Interviewer: The binder covers a face of strands and neighbouring loops on a small secreted protein from leotiomyceta, possibly one domain of it.

The target is: MQFSTTVLAILATAGTSFAAPAPVPDVAVSKMVSNAQWTIRDFKRQCANGSCSFTYAIDNGATVTGCAYSVAANGGKSADQTDYSNIKCGDYTIGSGWSGQFGPGNGFTTLSVVDSSRKIIYPSYSDATIANAGNGPVKPDQSYTPAQL

The starting minibinder is: NLPVRMKKEDFEKIEEYVERLIEELKEFAEEKGVDEEVLENAIEMVLDVFEAAKEYKEEYVGDPDVSVDEFREQMKAFDIELMKLRFTFKLLNQ

Folding the sequences together gives this model.
């Protein structure tokens, strides 16, 4: 039922030719509490020599928190395809998963960004979108309504 | 028909991921001692996403007005929803 509603929301155009998936499977929705949108600003991933550096800011509407960290290639995966977790960034904990299951050129990364109050967003970036930004940050910045875990 | 086959192949990747994800959740739950009802609810959520993906595929796999690229973007959206479930289950139960 809820996922059918999510599919219907996809037919409403927002952004590209198709609406983005409705925000939210039920797993993240337990209660909306004091939710200003969070904006990921200036997301940048730059990879060289078996390592990727990440820089961006998390703007929760009240405080802007800068994040910078590096991930090395691991387990036979290049650094841009390496999952990670437990990266600390001020009040936030960062995790990441990469999917390449739709073939070369179609890879994408999904982050989990959770604060100490257990509010969470799931920013997502395609490898193509990151590559199109070149040596600069991904633009436009992306905003998300956090869910309460 | 090549476009239909390509769409079917993309949908099959979602199906394969759903199967792997359910096994991953079960393994994590056993390792962490997650209550069986909590695990079953998480699996139900995964299957609900899969059902939505299946409904989309049934509606649009043969539709010439939906390109392979458009279909693939929708399959990526379902993959992201599954990955959100994976993150959240592990965060809540670690």
């Amino acid at each position: 039922m809820q996922f059918s509603t999510t599919v219907l929301a996809i037919l409403a155009t927002a952004g590209t030719s198709f609406a983005a998936p409705a925000p939210v499977p039920d797993v993240a929705v337990s209660k909306m509490v004091s939710n200003a949108q969070w904006t990921i600003r200036d997301f940048k991933r730059q990879c060289a020599n078996g390592s990727c550096s990440f820089t961006y800011a998390i703007d929760n509407g009240a405080t802007v928190t800068g994040c910078a960290y590096s991930v090395a290639a691991n387990g036979g995966k290049s650094a841009d395809q390496t999952d990670y977790s437990n990266i600390k960034c001020g009040d936030y904990t960062i995790g990441s998963g990469w999917s390449g299951q739709f073939g070369p050129g179609n890879g994408f990364t999904t982050l989990s960004v959770v604060d100490s109050s257990r509010k969470i967003i799931y920013p997502s970036y395609s490898d193509a979108t990151i590559a199109n930004a070149g040596n600069g940050p991904v633009k436009p910045d992306q905003s998300y309504t956090p869910a309460q875990l | 028909n090549l476009p239909v086959r390509m769409k079917k192949e993309d949908f099959e990747k979602i199906e394969e991921y759903v199967e792997r994800l359910i096994e991953e959740l079960k393994e994590f739950a056993e390792e962490k001692g997650v209550d069986e009802e909590v695990l079953e609810n998480a699996i139900e959520m995964v299957l609900d996403v899969f059902e939505a993906a299946k409904e989309y595929k049934e509606e649009y796999v043969g539709d010439p007005d939906v390109s392979v690229d458009e279909f693939r973007e929708q399959m990526k959206a379902f993959d992201i929803e599954l990955m959100k479930l994976r993150f959240t289950f592990k965060l809540l139960n670690q």

How do they meet?

Designer: The binder's third helix lies across the strands and joins its first helix around the target's Q101 and F102. All structures and outcomes here are computed predictions, plausible but untested by experiment.

Interviewer: What happens with the binder replacements I14V and D79P?

Designer: Both original residues touch target F102, while D79 also meets F108 and hydrogen-bonds to S99 and Q101. Predicted affinity decreases sharply against the parent, meaning the best design so far. V14 hardly reaches the target, and P79 loses both bonds. Proline may also distort the third helix.

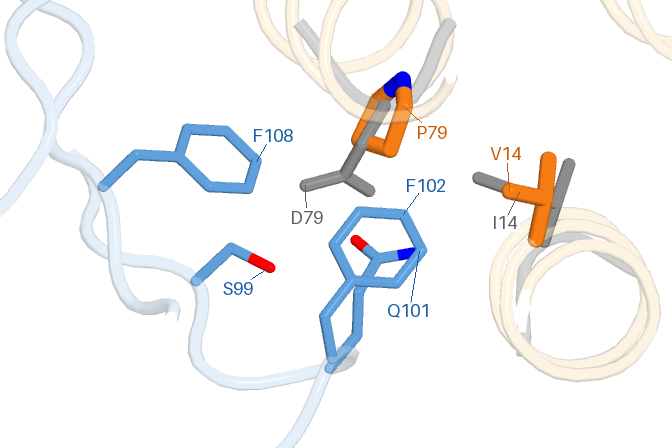
Binder D79P and I14V near target S99, Q101, F102 and F108, with old side chains gray, new ones orange and target residues blue. Here and below, any dashes link polar atoms that lie close in one sampled model; the text follows the consensus of the predictions, so the two can differ.

Interviewer: And A52D with D79N?

Designer: A52 has no stable contact, while D79 holds those two bonds. Predicted affinity is about unchanged, so the parent stays. D52 meets target A19, and N79 keeps the Q101 bond but loses S99. The charge at 79 may be dispensable.

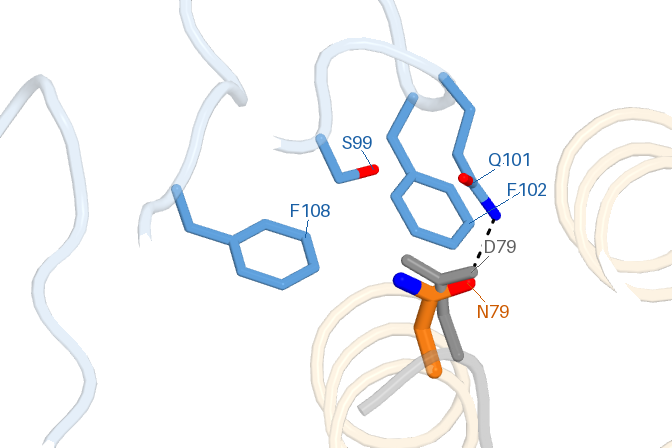
Binder D79N beside target S99, Q101, F102 and F108.

Interviewer: What about R20Q with K76Y?

Designer: R20 hydrogen-bonds to target Q101, and K76 rests against F102, N106 and F108. This variant scores far below the parent. Q20 loses its hold and Y76 leaves target N106, so glutamine's shorter reach or tyrosine's bulk could be responsible.

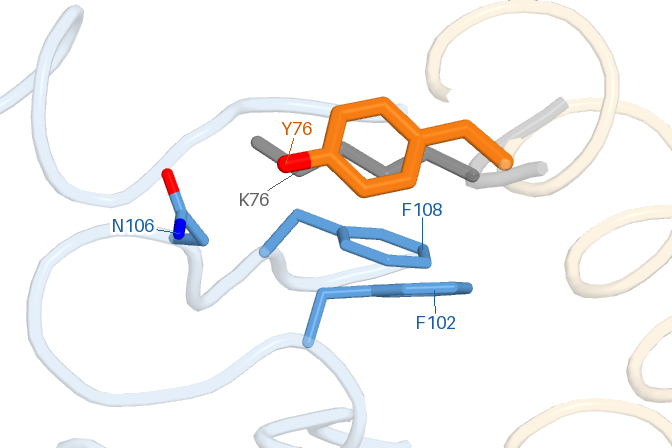
Binder K76Y with target F102, N106 and F108.

Interviewer: How do F87N and T88I fare?

Designer: F87 covers target S96, T110, S112 and Y122, and T88 hydrogen-bonds to Y122. The variant is predicted to bind much more weakly. N87 only grazes the strands, while I88 touches target Y122 and L149 without a hydroxyl to bond. Both losses plausibly matter.

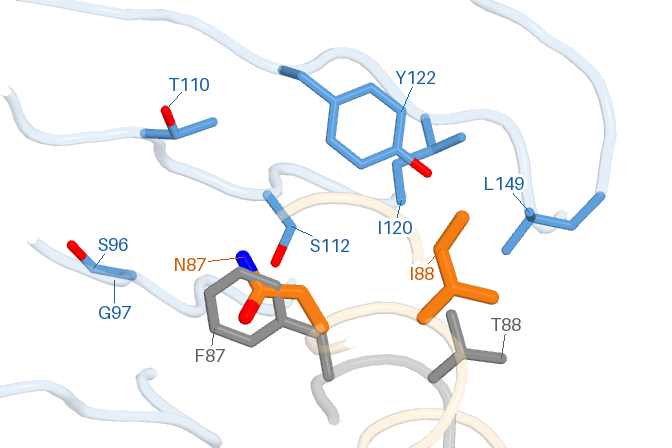
Binder F87N and T88I over target S96, T110, S112, Y122 and L149.

Interviewer: What do D48L and V49M do in the second helix?

Designer: Neither original residue touches the target consistently. The variant scores level with the parent and is set aside. L48 reaches target F3 and M49 reaches L11, but these hydrophobic contacts apparently add little.

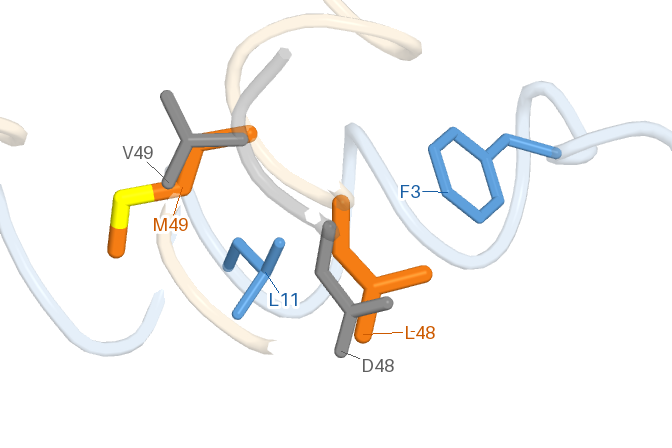
Binder D48L and V49M near target F3 and L11.

Interviewer: And D79Q alone?

Designer: D79 bonds to target S99 and Q101, beside F102 and F108. Predicted affinity increases, and this becomes the parent. Q79 keeps the S99 bond and lies against the other three. The binder shifts, adding a backbone hydrogen bond between its K13 and target Q101. A longer, neutral side chain probably suits these aromatic surroundings while still bonding.

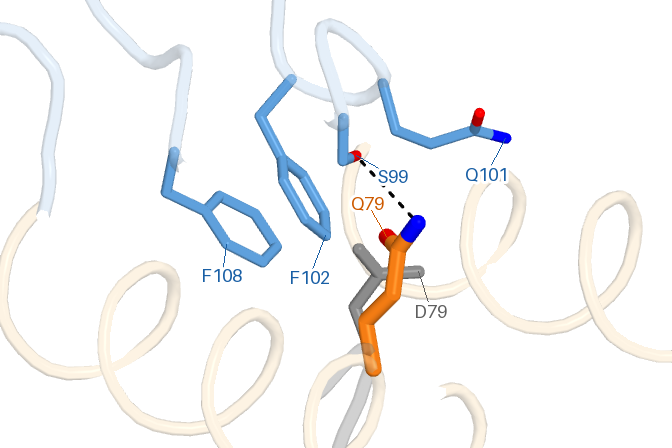
Binder D79Q among target S99, Q101, F102 and F108.

Interviewer: What follows from I14P with R72S?

Designer: In the parent, both positions touch target F102. The variant scores far below it. No reliable pose emerges, so contacts cannot explain why, though proline may disrupt the first helix.

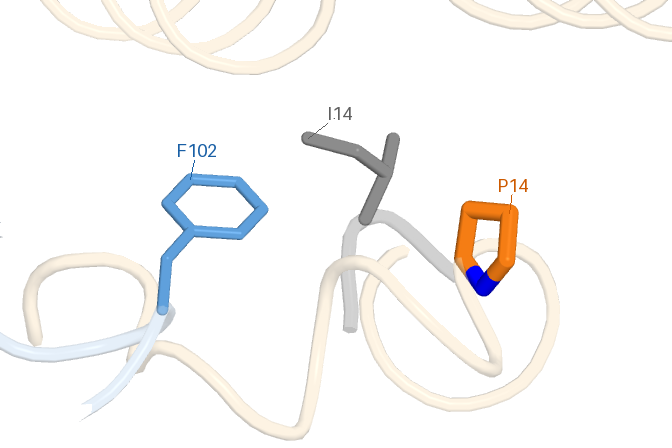
Binder I14P near target F102, with the variant laid onto the parent's pose.

Interviewer: How about Q79F with M83H?

Designer: Q79 bonds to target S99, and M83 covers G97, F108 and T110. Predicted affinity decreases greatly. F79 cannot make that bond, and although H83 takes it over, the first helix loses contacts with target Q101 and F102. The two rings may push the binder out of position.

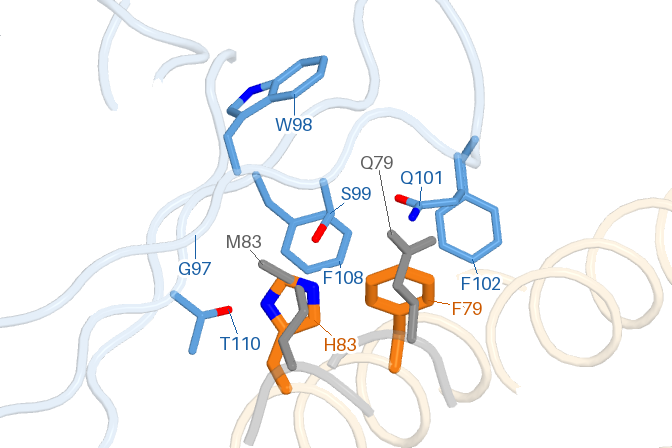
Binder Q79F and M83H with target G97, S99, Q101, F102, F108 and T110.

Interviewer: Suppose K76Y comes with L91Q?

Designer: K76 touches target F102, N106 and F108, and L91 meets V114 and L149. Much weaker binding is predicted. Y76 gains hydrogen bonds to target N106, but Q91 only skims its hydrophobic patch. Losing leucine may be costly, although tyrosine at 76 appears in two poorly scoring variants.

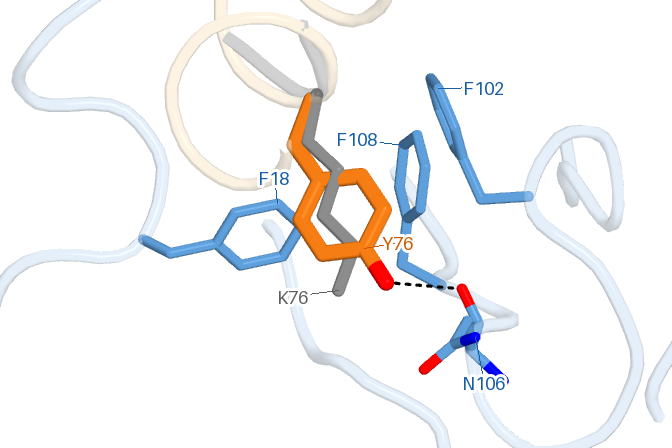
Binder K76Y near target F18, F102, N106 and F108, with the parent laid onto the new pose.

Interviewer: And R20K with T88F?

Designer: R20 and T88 hydrogen-bond to target Q101 and Y122 respectively. The variant scores below the parent. K20 has no lasting contact and F88 retains only target L149, so the missing bonds are a likely cause.

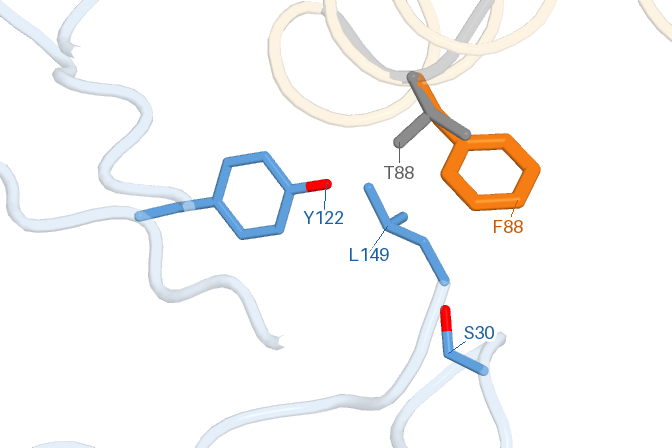
Binder T88F near target S30, Y122 and L149, with the parent laid onto the new pose.

Interviewer: What comes of D48F with K76I?

Designer: D48 has no regular partner, while K76 meets target F102, N106 and F108. This variant is predicted to bind more tightly, and both replacements carry forward. F48 settles against target V7, L8 and L11, and I76 keeps both phenylalanines. Added hydrophobic burial may help, but neither replacement is isolated, and the earlier variant with leucine at 48 shows no gain.

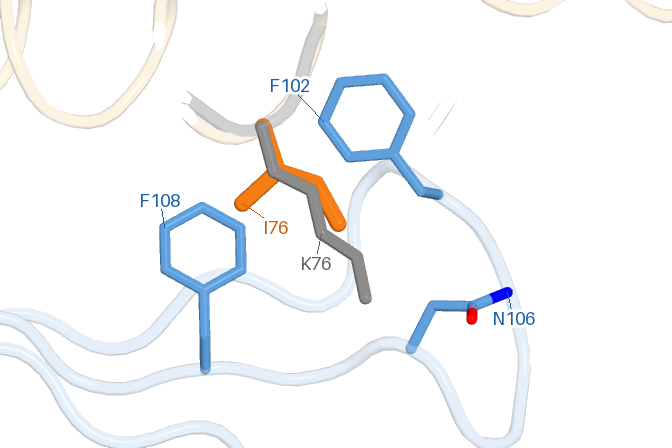
Binder K76I near target F102, N106 and F108, with the parent laid onto the new pose.

Interviewer: What does E81D do?

Designer: E81 now lies against target V24, P25 and D26, close to the last one's negative charge. Predicted affinity decreases. D81 touches target F3 instead, and binder M45 loses its F3 contact. The charge is unchanged, so shorter reach or aspartate's poorer fit in helices may be the cause.

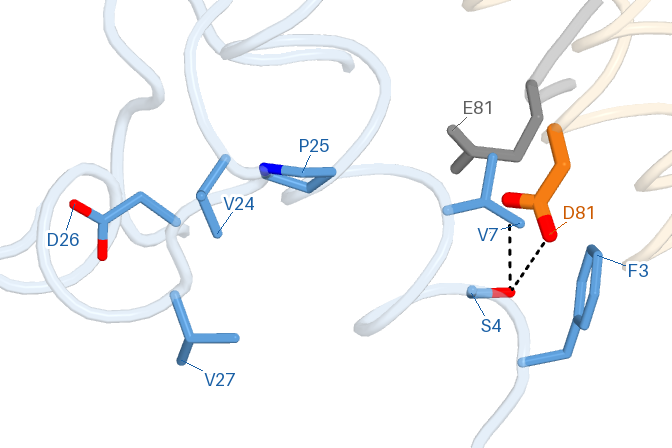
Binder E81D with target F3, V24, P25 and D26.

Interviewer: And I76K with F87L?

Designer: I76 touches target F102 and F108, while F87 spans G95, S96, T110, L111, S112 and Y122. The variant scores above the parent and takes its place. The restored K76 hydrogen-bonds to target N106, and L87 keeps S96, T110 and S112. Binder R86 gains a salt bridge to target D83, and binder Q94 bonds to target N86, though the first helix loses its bonds to Q101. Leucine may let the helix sit differently, but the credit belongs to the pair.

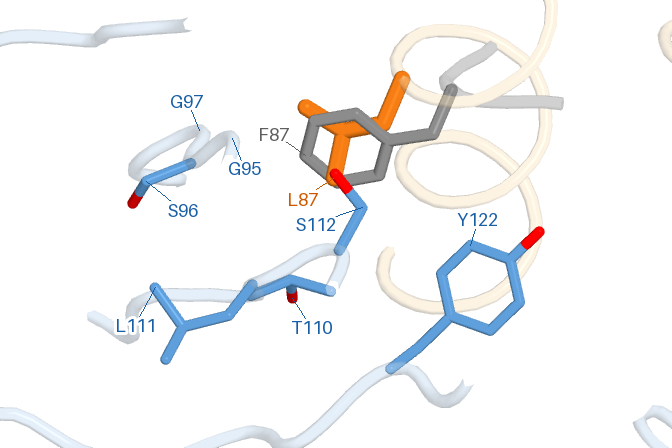
Binder F87L over target G95, S96, T110, S112 and Y122.

Interviewer: What about D10N with F48I?

Designer: D10 touches target F102, while F48 has no steady partner in this parent. Predicted affinity holds about level, and neither replacement is kept. N10 brushes target F102 and I48 brushes P25, suggesting that neither position contributes much here.

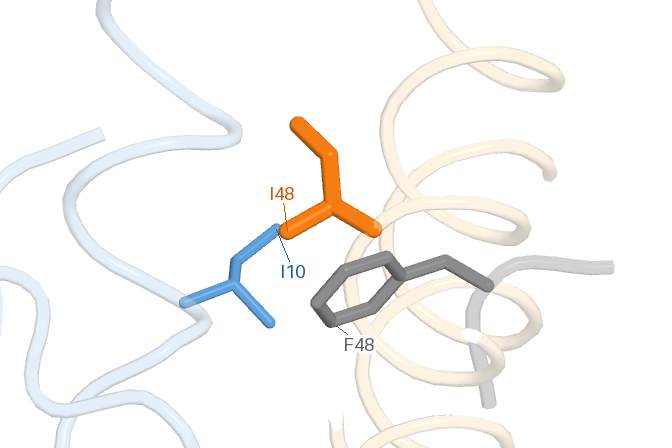
Binder F48I with target I10.

Interviewer: How does E81M with L87T compare?

Designer: E81 now touches target L8, and L87 covers S96, T110 and S112. Predicted affinity decreases steeply. M81 only grazes target L11, T87 scarcely reaches S112 and Y122, and binder Q94 loses its bond. A small polar residue at 87 probably covers the strands poorly, though E81M may contribute.

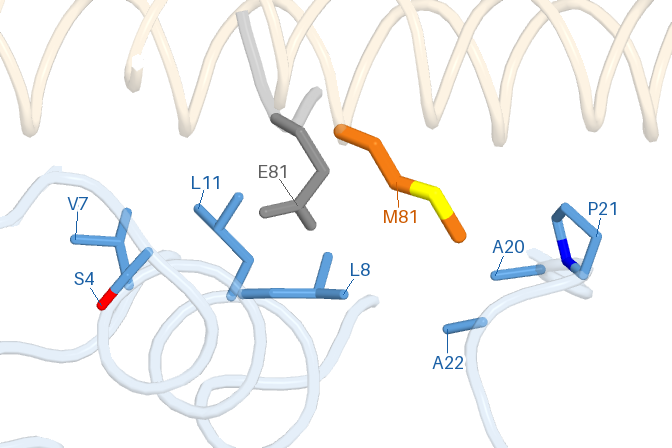
Binder E81M near target S4, V7, L8 and L11.

Interviewer: Which design is best overall?

Designer: The one carrying D48F, D79Q and F87L, with lysine back at 76. It scores far above the start, and its interface is predicted with confidence.

Its sequence is: NLPVRMKKEDFEKIEEYVERLIEELKEFAEEKGVDEEVLENAIEMVLFVFEAAKEYKEEYVGDPDVSVDEFREQMKAFQIELMKLRLTFKLLNQ

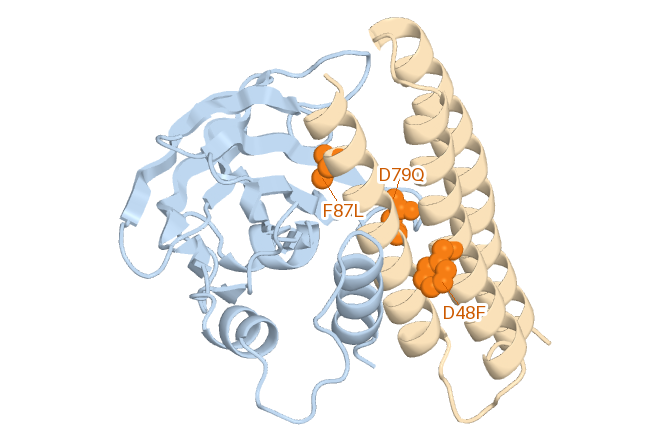
The final complex, with the target pale blue, the binder pale orange and side chains that differ from the start as orange spheres.

Interviewer: So what does this target want from a binder?

Designer: The predictions favor a helix combining hydrophobic cover with well-placed polar groups. The clearest preference is glutamine at binder position 79, bonding to target S99 and Q101 beside F108.

Paired replacements give less certain support for leucine at 87 and methionine at 83 over the strands, leucine at 91 against target V114, threonine at 88 bonding to Y122, and isoleucine at 14 against F102. Lysine and isoleucine at 76 both appear in improved variants, touching target F102 and F108. Binder R86 and Q94 add polar links, whereas the second helix's contacts change with the pose and look less dependable.

The predictions argue against shortening binder E81 to aspartate. They also disfavor variants with proline in the interface helices, aromatic rings at 76, 79 or 88, or polar residues at 87 or 91.